The target is a winged helix-turn-helix domain-containing protein from Oxalobacteraceae.

Target sequence: MPTLRQDATYISFPEILSSVLENSALPALGPFEQRILRTVARAGYDKSRLSVRDLMAMRELGAAATIHSRLKSMQKKGWISLADTEDARRKQVVLTEPALRILDEVGTRIEQTSKNKCL

Starting nanobody, numbered sequentially along the chain like the target: QVQLQESGGGLVMTGGSLRLSCAVSGRNTSGLTIAWFRQAPGKEREFVSGMKWYSDRTYSADSVKDRFTISRDKTKNTVYLQMNSLKPEDTAVYYCAASERFFFFPRFKEEDYDYWGQGTQVTVSS

The two are predicted to dock like this:
Amino acid sequence: MPTLRQDATYISFPEILSSVLENSALPALGPFEQRILRTVARAGYDKSRLSVRDLMAMRELGAAATIHSRLKSMQKKGWISLADTEDARRKQVVLTEPALRILDEVGTRIEQTSKNKCL
Amino acid sequence: QVQLQESGGGLVMTGGSLRLSCAVSGRNTSGLTIAWFRQAPGKEREFVSGMKWYSDRTYSADSVKDRFTISRDKTKNTVYLQMNSLKPEDTAVYYCAASERFFFFPRFKEEDYDYWGQGTQVTVSS
């Protein structure tokens, strides 16, 4: 299996992320923050732009005030930042470079696991 | 929002070397996936080599992986393609391409890339 499907990546995400974070400069995320992280990463994959307002409107994530508080926490922890868009009033929630490095390492470990299983 | 400009193409003898450059500018460039593609006359554009701006991992097509190396210099906001041991079949227009999408795995298809340079011609003579 030389290529992994994107949907298979999310099955192993919490365990692999926890392992990668043991040696990371970024603070750990709780389960709710990890759901937000995965939502932002999926949006990055789907070319969807998500503002703070867009995330706060996602009822499946939780109450709007709680989402807002967690986004502020994730920003202070260095996981996310706000990026300008063509509409200066609307900022996109994006992953920071350190967060992107962590997720790249997660993907590498998933790929290595799949190659081992195919041997 | 992201602009790419290739340079460094030209005529070179079989067995020679060239280094292509891709100047990257615009906003939010630190999250990019960047790749080189090439298109020979009468052929489809094909993947050559790629990397993510924030990672040291690189990926190359099997036909070039022992001869071509992609790299980047963050201080110059530039991506390079070092091409060694050039062959006539390497003759093509070479394109720099970028995507703002987050990918867990390497992406080899042109539809995964949203921003493109104008291309630089590489011609390898016998």

Every structure and binding effect described here is a computed prediction, and nothing has been measured.

Problem: Could you say whether K52S/F103Y is a favourable change for binding the target?

Solution: No, it is predicted to be unfavourable. In the parent, here the starting nanobody, K52 of CDR2 forms a salt bridge with target D104, and F103 of CDR3 rests against target Y45. Serine gives up the charge and tyrosine adds a hydroxyl. The variant cannot be placed reliably on the target, and either substitution could be responsible. The parent stays.

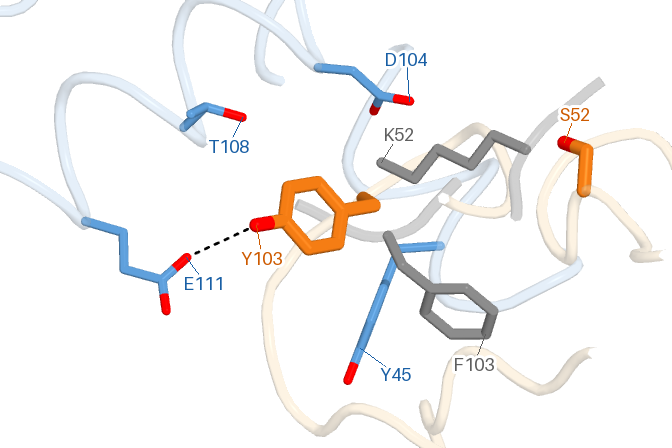
K52S/F103Y near target Y45, D104, T108 and E111, with old side chains gray, new ones orange and target residues blue. The close-ups each come from a single predicted structure, whose polar contacts are dashed; the description keeps to bonds found in a majority of the models.

Problem: Is there any binding benefit from R27Y/Y54T?

Solution: None. It is a large predicted liability. The parent's R27, in CDR1, pairs with target D84, while its Y54, in CDR2, lies against target E97, L100 and R101. Tyrosine cannot supply arginine's charge, and threonine is probably too short to cover that helical surface. No dependable complex emerges, and both substitutions are dropped.

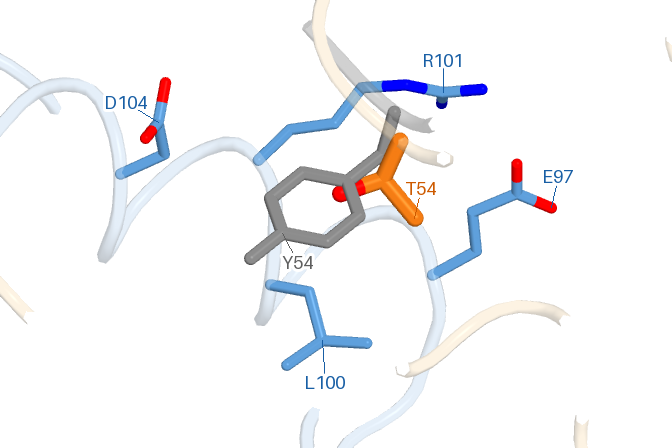
Y54T beside target E97, L100, R101 and D104.

Problem: How would F105Y/R107K change the interaction with the target?

Solution: It is predicted to weaken it greatly. In the parent's CDR3, F105 leans on target I110 and E111, and R107 only grazes target Y45. A hydroxyl may sit poorly near the isoleucine, and lysine keeps arginine's charge with fewer ways to hydrogen bond. With the variant's position uncertain, neither explanation can be checked. We keep the parent.

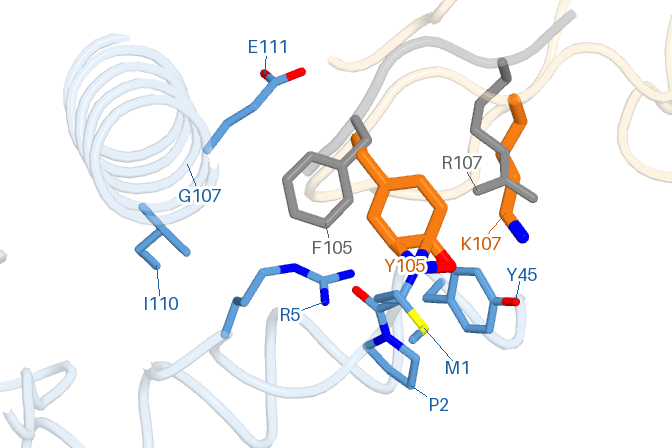
F105Y/R107K with target R5, Y45, I110 and E111.

Problem: Is Y54F/F104L a favourable change?

Solution: No, the prediction is unfavourable. Binder Y54 keeps its ring but loses its hydroxyl beside target E97, L100 and R101. Binder F104, in CDR3, meets a largely hydrophobic patch of target T9, Y10, F13 and L103, which leucine may fill less well. Conservative as both substitutions look, the model finds no convincing binding mode, and the parent stands.

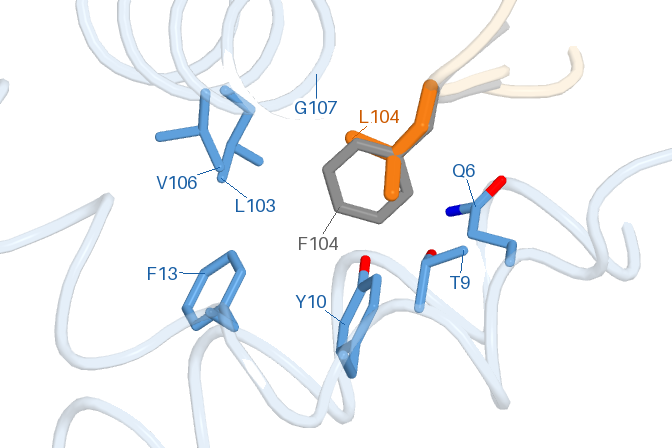
F104L among target T9, Y10, F13 and L103.

Problem: Does R57K/F105M bring any binding benefit?

Solution: No, it is a predicted liability. The parent's R57, in CDR2, forms salt bridges with target D104 and E105, and both touches and hydrogen bonds to target T108. Lysine may struggle to reproduce that network, while methionine replaces the ring of binder F105 with a flexible chain beside target I110 and E111. The variant's placement is unresolved, so neither is kept.

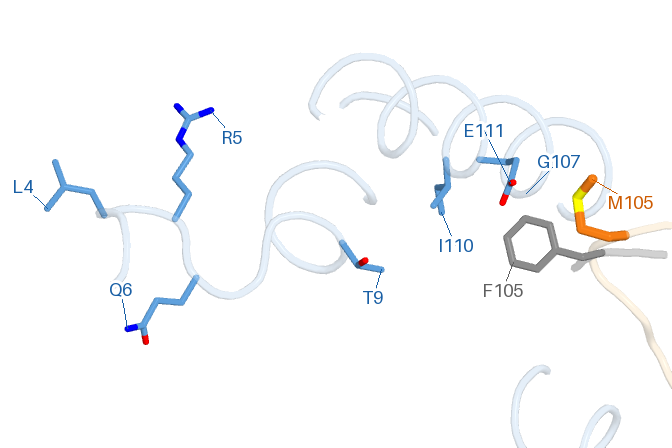
F105M near target G107, I110 and E111.

Problem: What would F102E/F105G do to the interaction?

Solution: It is predicted to strengthen it. Binder F102, in CDR3, lies against target A41, G44, L100 and L103. Glutamate keeps only the contact with G44, including their backbone-to-backbone hydrogen bond. Binder G105 gives up the ring's contacts with target I110 and E111 and hydrogen bonds through its backbone to target D104.

The whole nanobody shifts. Its Y54 gains a backbone hydrogen bond to target R101 and contact with target D104, and its F104 reaches target L100. Binder S55 and R57 let go of target D104, and R57 loses its hydrogen bond to target T108. Shedding bulk may let the loop settle better, though neither substitution can take the credit alone. This variant becomes the parent.

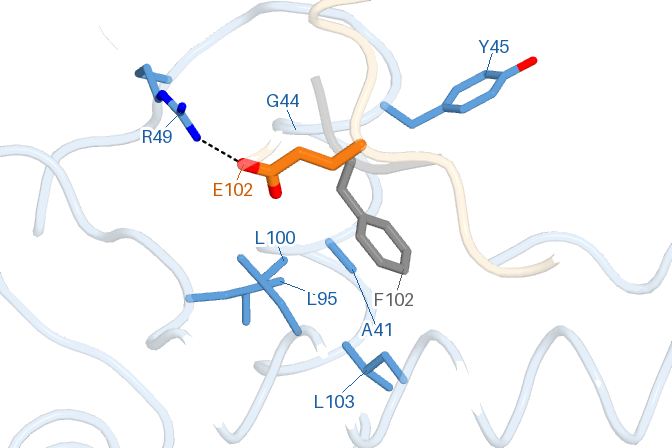
F102E with target A41, G44, L100 and L103.

Problem: Could you say whether P106G/Y113F favours binding?

Solution: It is predicted to be neutral, neither favourable nor harmful. Both sites are in CDR3. Binder P106 only brushes target T108 and E111, whereas glycine, which has the backbone NH that proline lacks, hydrogen bonds to E111. Binder position 113 makes no lasting contact with either side chain. Binder K52 and R107 gain packing against target D104 and E111, respectively, but binder Y54 slips off D104 and framework K74 loses its salt bridge to target E97. Gains and losses seem to cancel, and the parent stays.

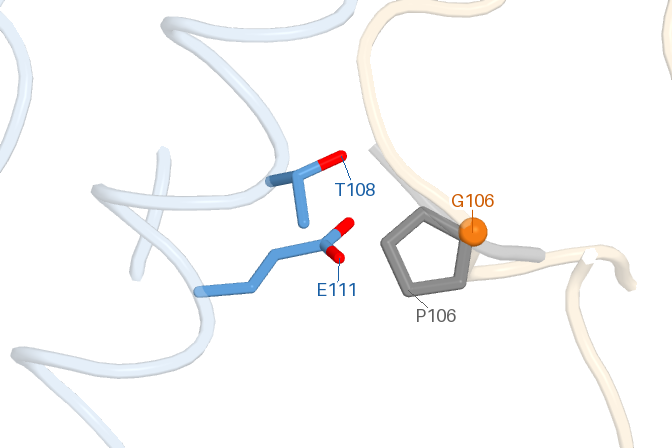
P106G beside target T108 and E111.

Problem: Any binding benefit from Y54S/D114Y?

Solution: None, and the predicted cost is large. The parent's Y54 now spans target E97, L100, R101 and D104, a surface that serine could hardly cover. Its D114, in CDR3, forms a salt bridge with target K47, which neutral tyrosine cannot do. No trustworthy complex shows which loss matters more, and both substitutions are discarded.

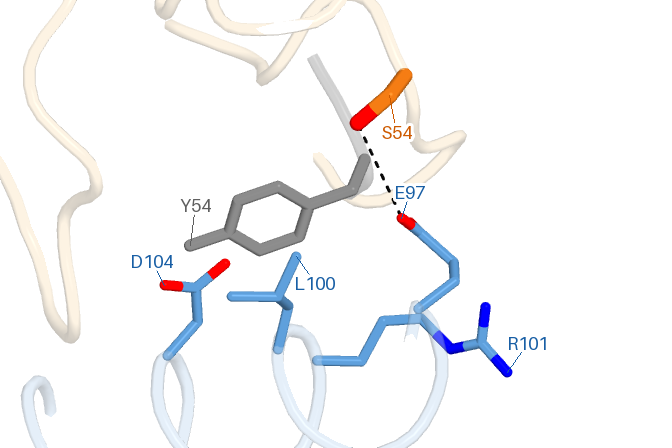
Y54S near target E97, L100, R101 and D104.

Problem: How would F104I/G105F affect the interaction?

Solution: It is expected to weaken it sharply. Binder F104 sits against target L100, L103 and D104, and branched isoleucine is a poor copy of its flat ring. Restoring phenylalanine at binder position 105 may crowd the backbone that now bonds to target D104. The model cannot settle on a position for the variant, so we keep the parent.

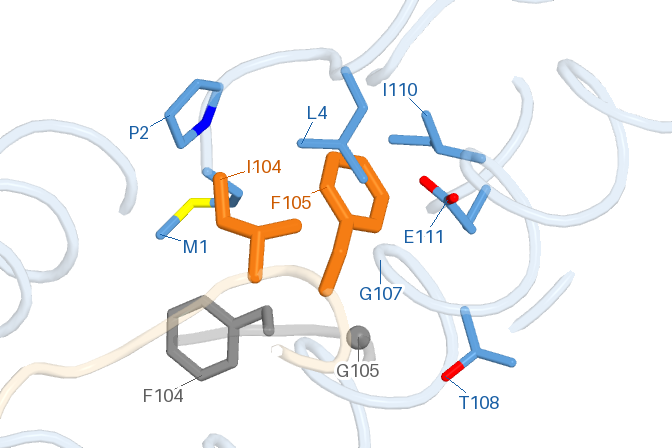
F104I/G105F laid onto the parent's pose, near target L4, G107, I110 and E111.

Problem: Is T29I/P106G a favourable change for binding?

Solution: Yes, it is predicted to be strongly favourable. Binder G106 again replaces proline's glancing contact with a backbone hydrogen bond to target E111, and the backbone of binder R107 now bonds there too. W53 of CDR2 settles against target E97 and L100, while binder Y54 and K74 lose their contacts with E97.

Binder position 29, in CDR1, has no persistent target contact as threonine or isoleucine. Since P106G was neutral alongside Y113F, its partner appears to matter. Isoleucine may help shape the loops, but the contacts do not establish that. Both substitutions enter the new parent.

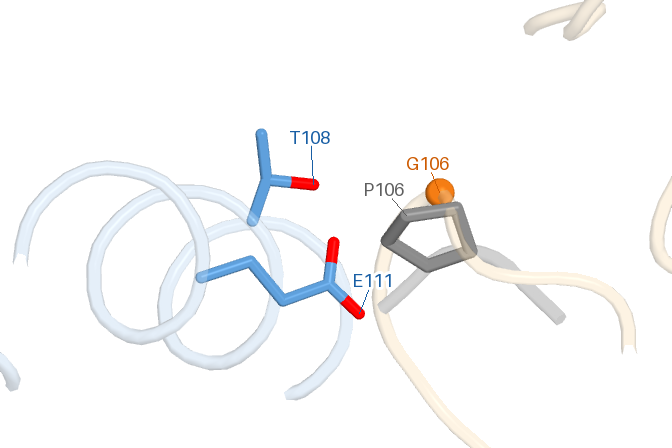
P106G with target T108 and E111.

Problem: Does Y54R/D112E offer any binding benefit?

Solution: No, it is a large predicted liability. Arginine at binder position 54 keeps the contact with target L100 but loses those with target R101 and D104, and neighbouring binder W53 leaves target E97 and L100. In CDR3, D112E keeps the hydrogen bond to target Y45 but no longer packs against it. New contacts from binder E100 to target K47, and from binder F104 to target A41 and L95, do not compensate. The tyrosine ring may be what seats CDR2 on the helix. The parent stays.

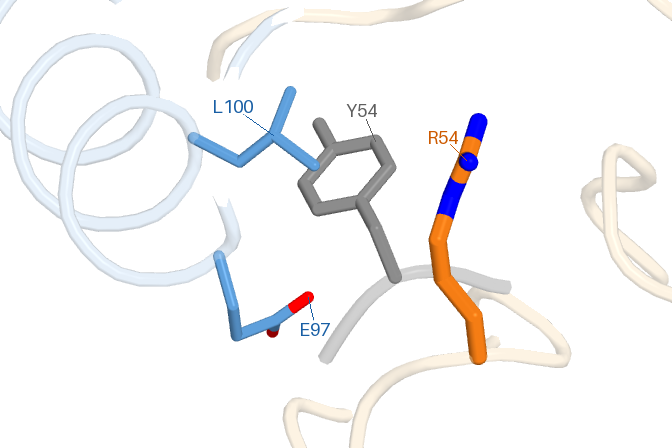
Y54R near target E97 and L100, with the parent laid onto the variant's pose.

Problem: How would Y59G/R101Y change the interaction?

Solution: It is predicted to weaken it greatly. Binder Y59, in CDR2, hydrogen bonds to target D104, and glycine has no side chain to offer. Binder R101, in CDR3, lies along target Y45 and K47 and hydrogen bonds to the backbone of Y45. Tyrosine would relieve the like-charge pairing with K47 but may forfeit that bond. No reliable complex results, and neither substitution is kept.

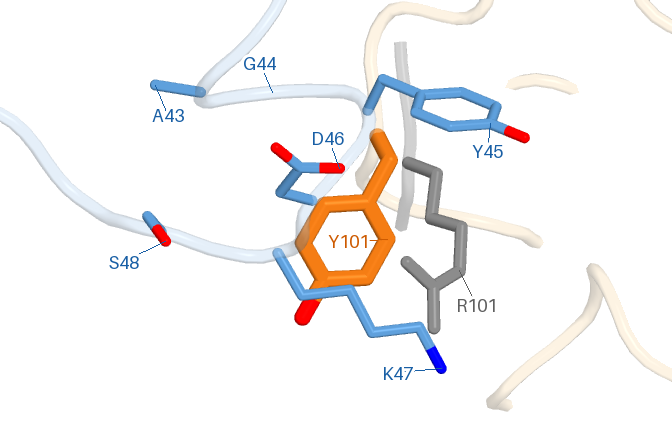
R101Y beside target G44, Y45, D46 and K47.

Problem: Would you call F104L/G106D a favourable change?

Solution: No, the prediction is strongly unfavourable. Leucine takes away the binder ring that rests on target L100, L103 and D104. Aspartate at binder position 106 puts a negative charge where the loop bonds to target E111, itself negative. Repulsion and poorer packing are both plausible, but the variant has no credible placement to inspect. The parent stands.

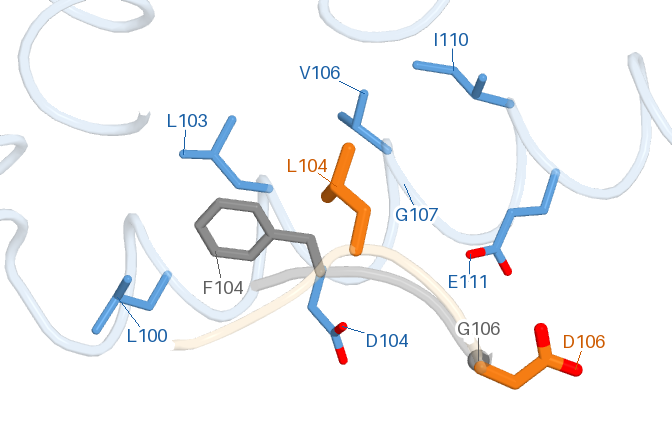
F104L/G106D laid onto the parent's pose, near target L100, L103, D104 and E111.

Problem: Any binding benefit from E102R/F103L?

Solution: No benefit and no harm are predicted. Arginine at binder position 102 no longer touches target L100, but keeps the contact and backbone hydrogen bond with target G44. A bond made by the backbone may explain why reversing the charge is tolerated. Binder L103 rests on target Y45 as phenylalanine does, and binder R107 adds a hydrogen bond to the backbone of target E111. With no clear gain, the parent stays.

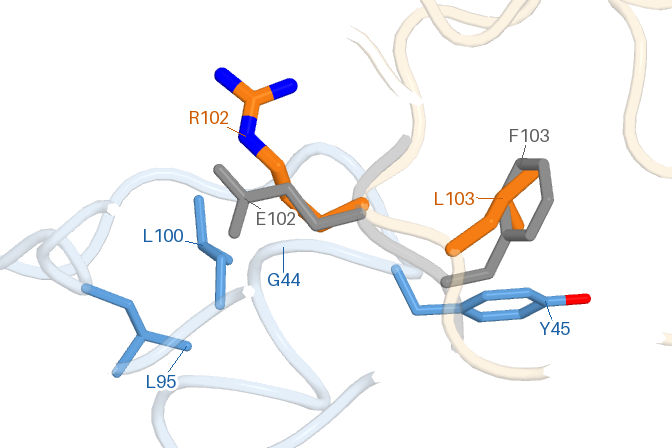
E102R/F103L with target G44, Y45, L95 and L100.

Problem: What would G105F/R107G do to the interaction?

Solution: It is expected to weaken it severely. A ring returns to binder position 105, where glycine lets the backbone approach target D104. Binder R107, which lies against target E111 and bonds to it through its backbone, loses its whole side chain. Crowding at one site or lost support at the other could explain why the model finds no firm binding mode. Both are dropped.

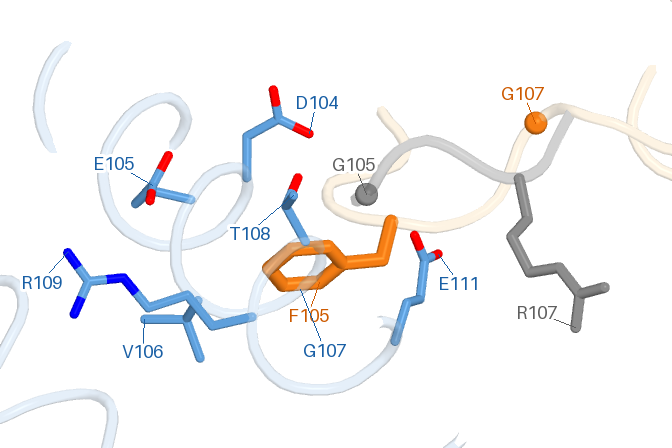
G105F/R107G laid onto the parent's pose, near target D104, G107, T108 and E111.

Problem: Could you say whether Y59S/D114Q is favourable for binding?

Solution: It is predicted to be very unfavourable. Serine keeps a hydroxyl at binder position 59, but probably cannot reach target D104 as tyrosine does. Glutamine at binder position 114 stays polar but lacks the charge for the salt bridge with target K47. The variant's position is too uncertain to confirm either loss, and we keep the parent.

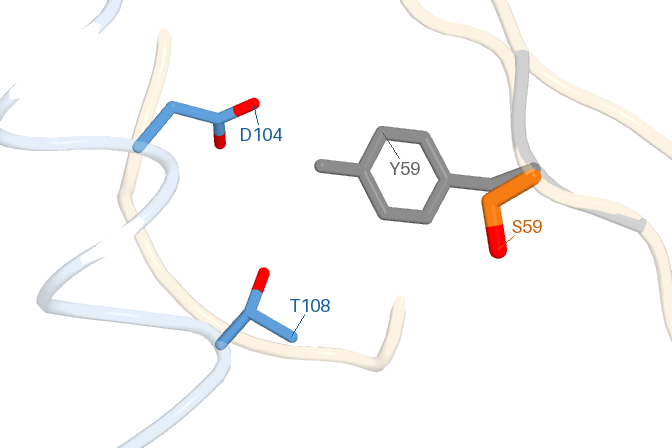
Y59S laid onto the parent's pose, beside target D104 and T108.

Problem: Is there any binding benefit from I34M/Y113F?

Solution: Yes, a predicted benefit. Neither binder position 34, in CDR1, nor 113, in CDR3, holds a steady contact with the target before or after. Elsewhere, binder E100 gains a salt bridge with target K47. The substitutions may adjust how the loops are supported, but the contacts do not show how, or which one matters. Both are carried forward.

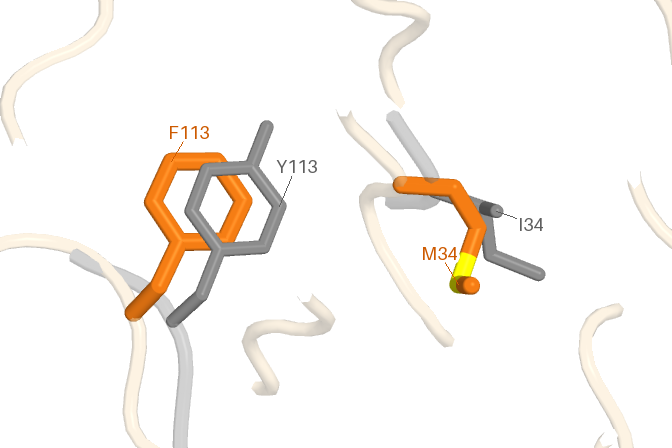
I34M/Y113F, with no target residue close enough to be drawn.

That last variant is the best design overall. It carries T29I/I34M/F102E/F105G/P106G/Y113F, has a confidently modelled interface, and is predicted to bind far better than the starting nanobody.

Final sequence: QVQLQESGGGLVMTGGSLRLSCAVSGRNISGLTMAWFRQAPGKEREFVSGMKWYSDRTYSADSVKDRFTISRDKTKNTVYLQMNSLKPEDTAVYYCAASEREFFGGRFKEEDFDYWGQGTQVTVSS

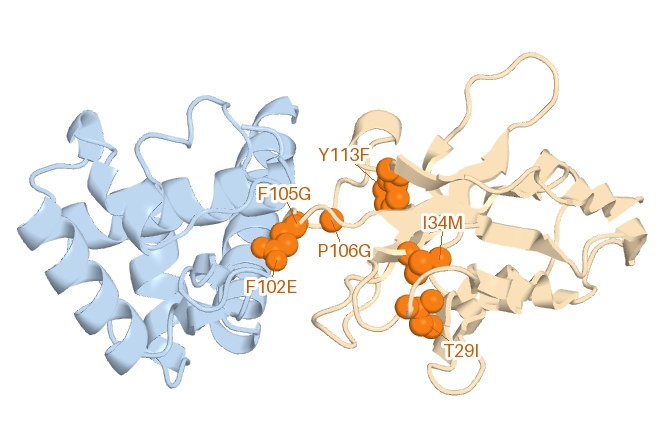
The whole final complex, with the target pale blue, the binder pale orange and side chains that differ from the start as orange spheres.

What does this target want from a binder? Because substitutions come in pairs, preferences at single positions remain inferences. On the target's helical surface around E97, L100, R101 and L103, the predictions favour aromatic side chains: binder W53, Y54 and F104. Along its acidic stretch of D104, E105 and E111, they favour positive charges and hydrogen bond donors, from binder K52, R57, Y59 and R107, together with glycines at binder 105 and 106 that let the backbone make bonds.

Around target Y45 and K47, they favour acidic binder residues, with D112 bonding to Y45 and E100 and D114 pairing with K47, alongside binder R101 reaching the backbone of Y45. Binder 102 accepts either charge while its backbone holds target G44, and binder 103 accepts phenylalanine or leucine against target Y45. Away from the interface, binder I29, M34 and F113 accompany predicted gains that the contacts leave unexplained.

The predictions argue against replacing binder Y54 or F104, even conservatively, shortening Y59, neutralising D114, returning bulk to position 105, or placing an acid at 106 beside target E111.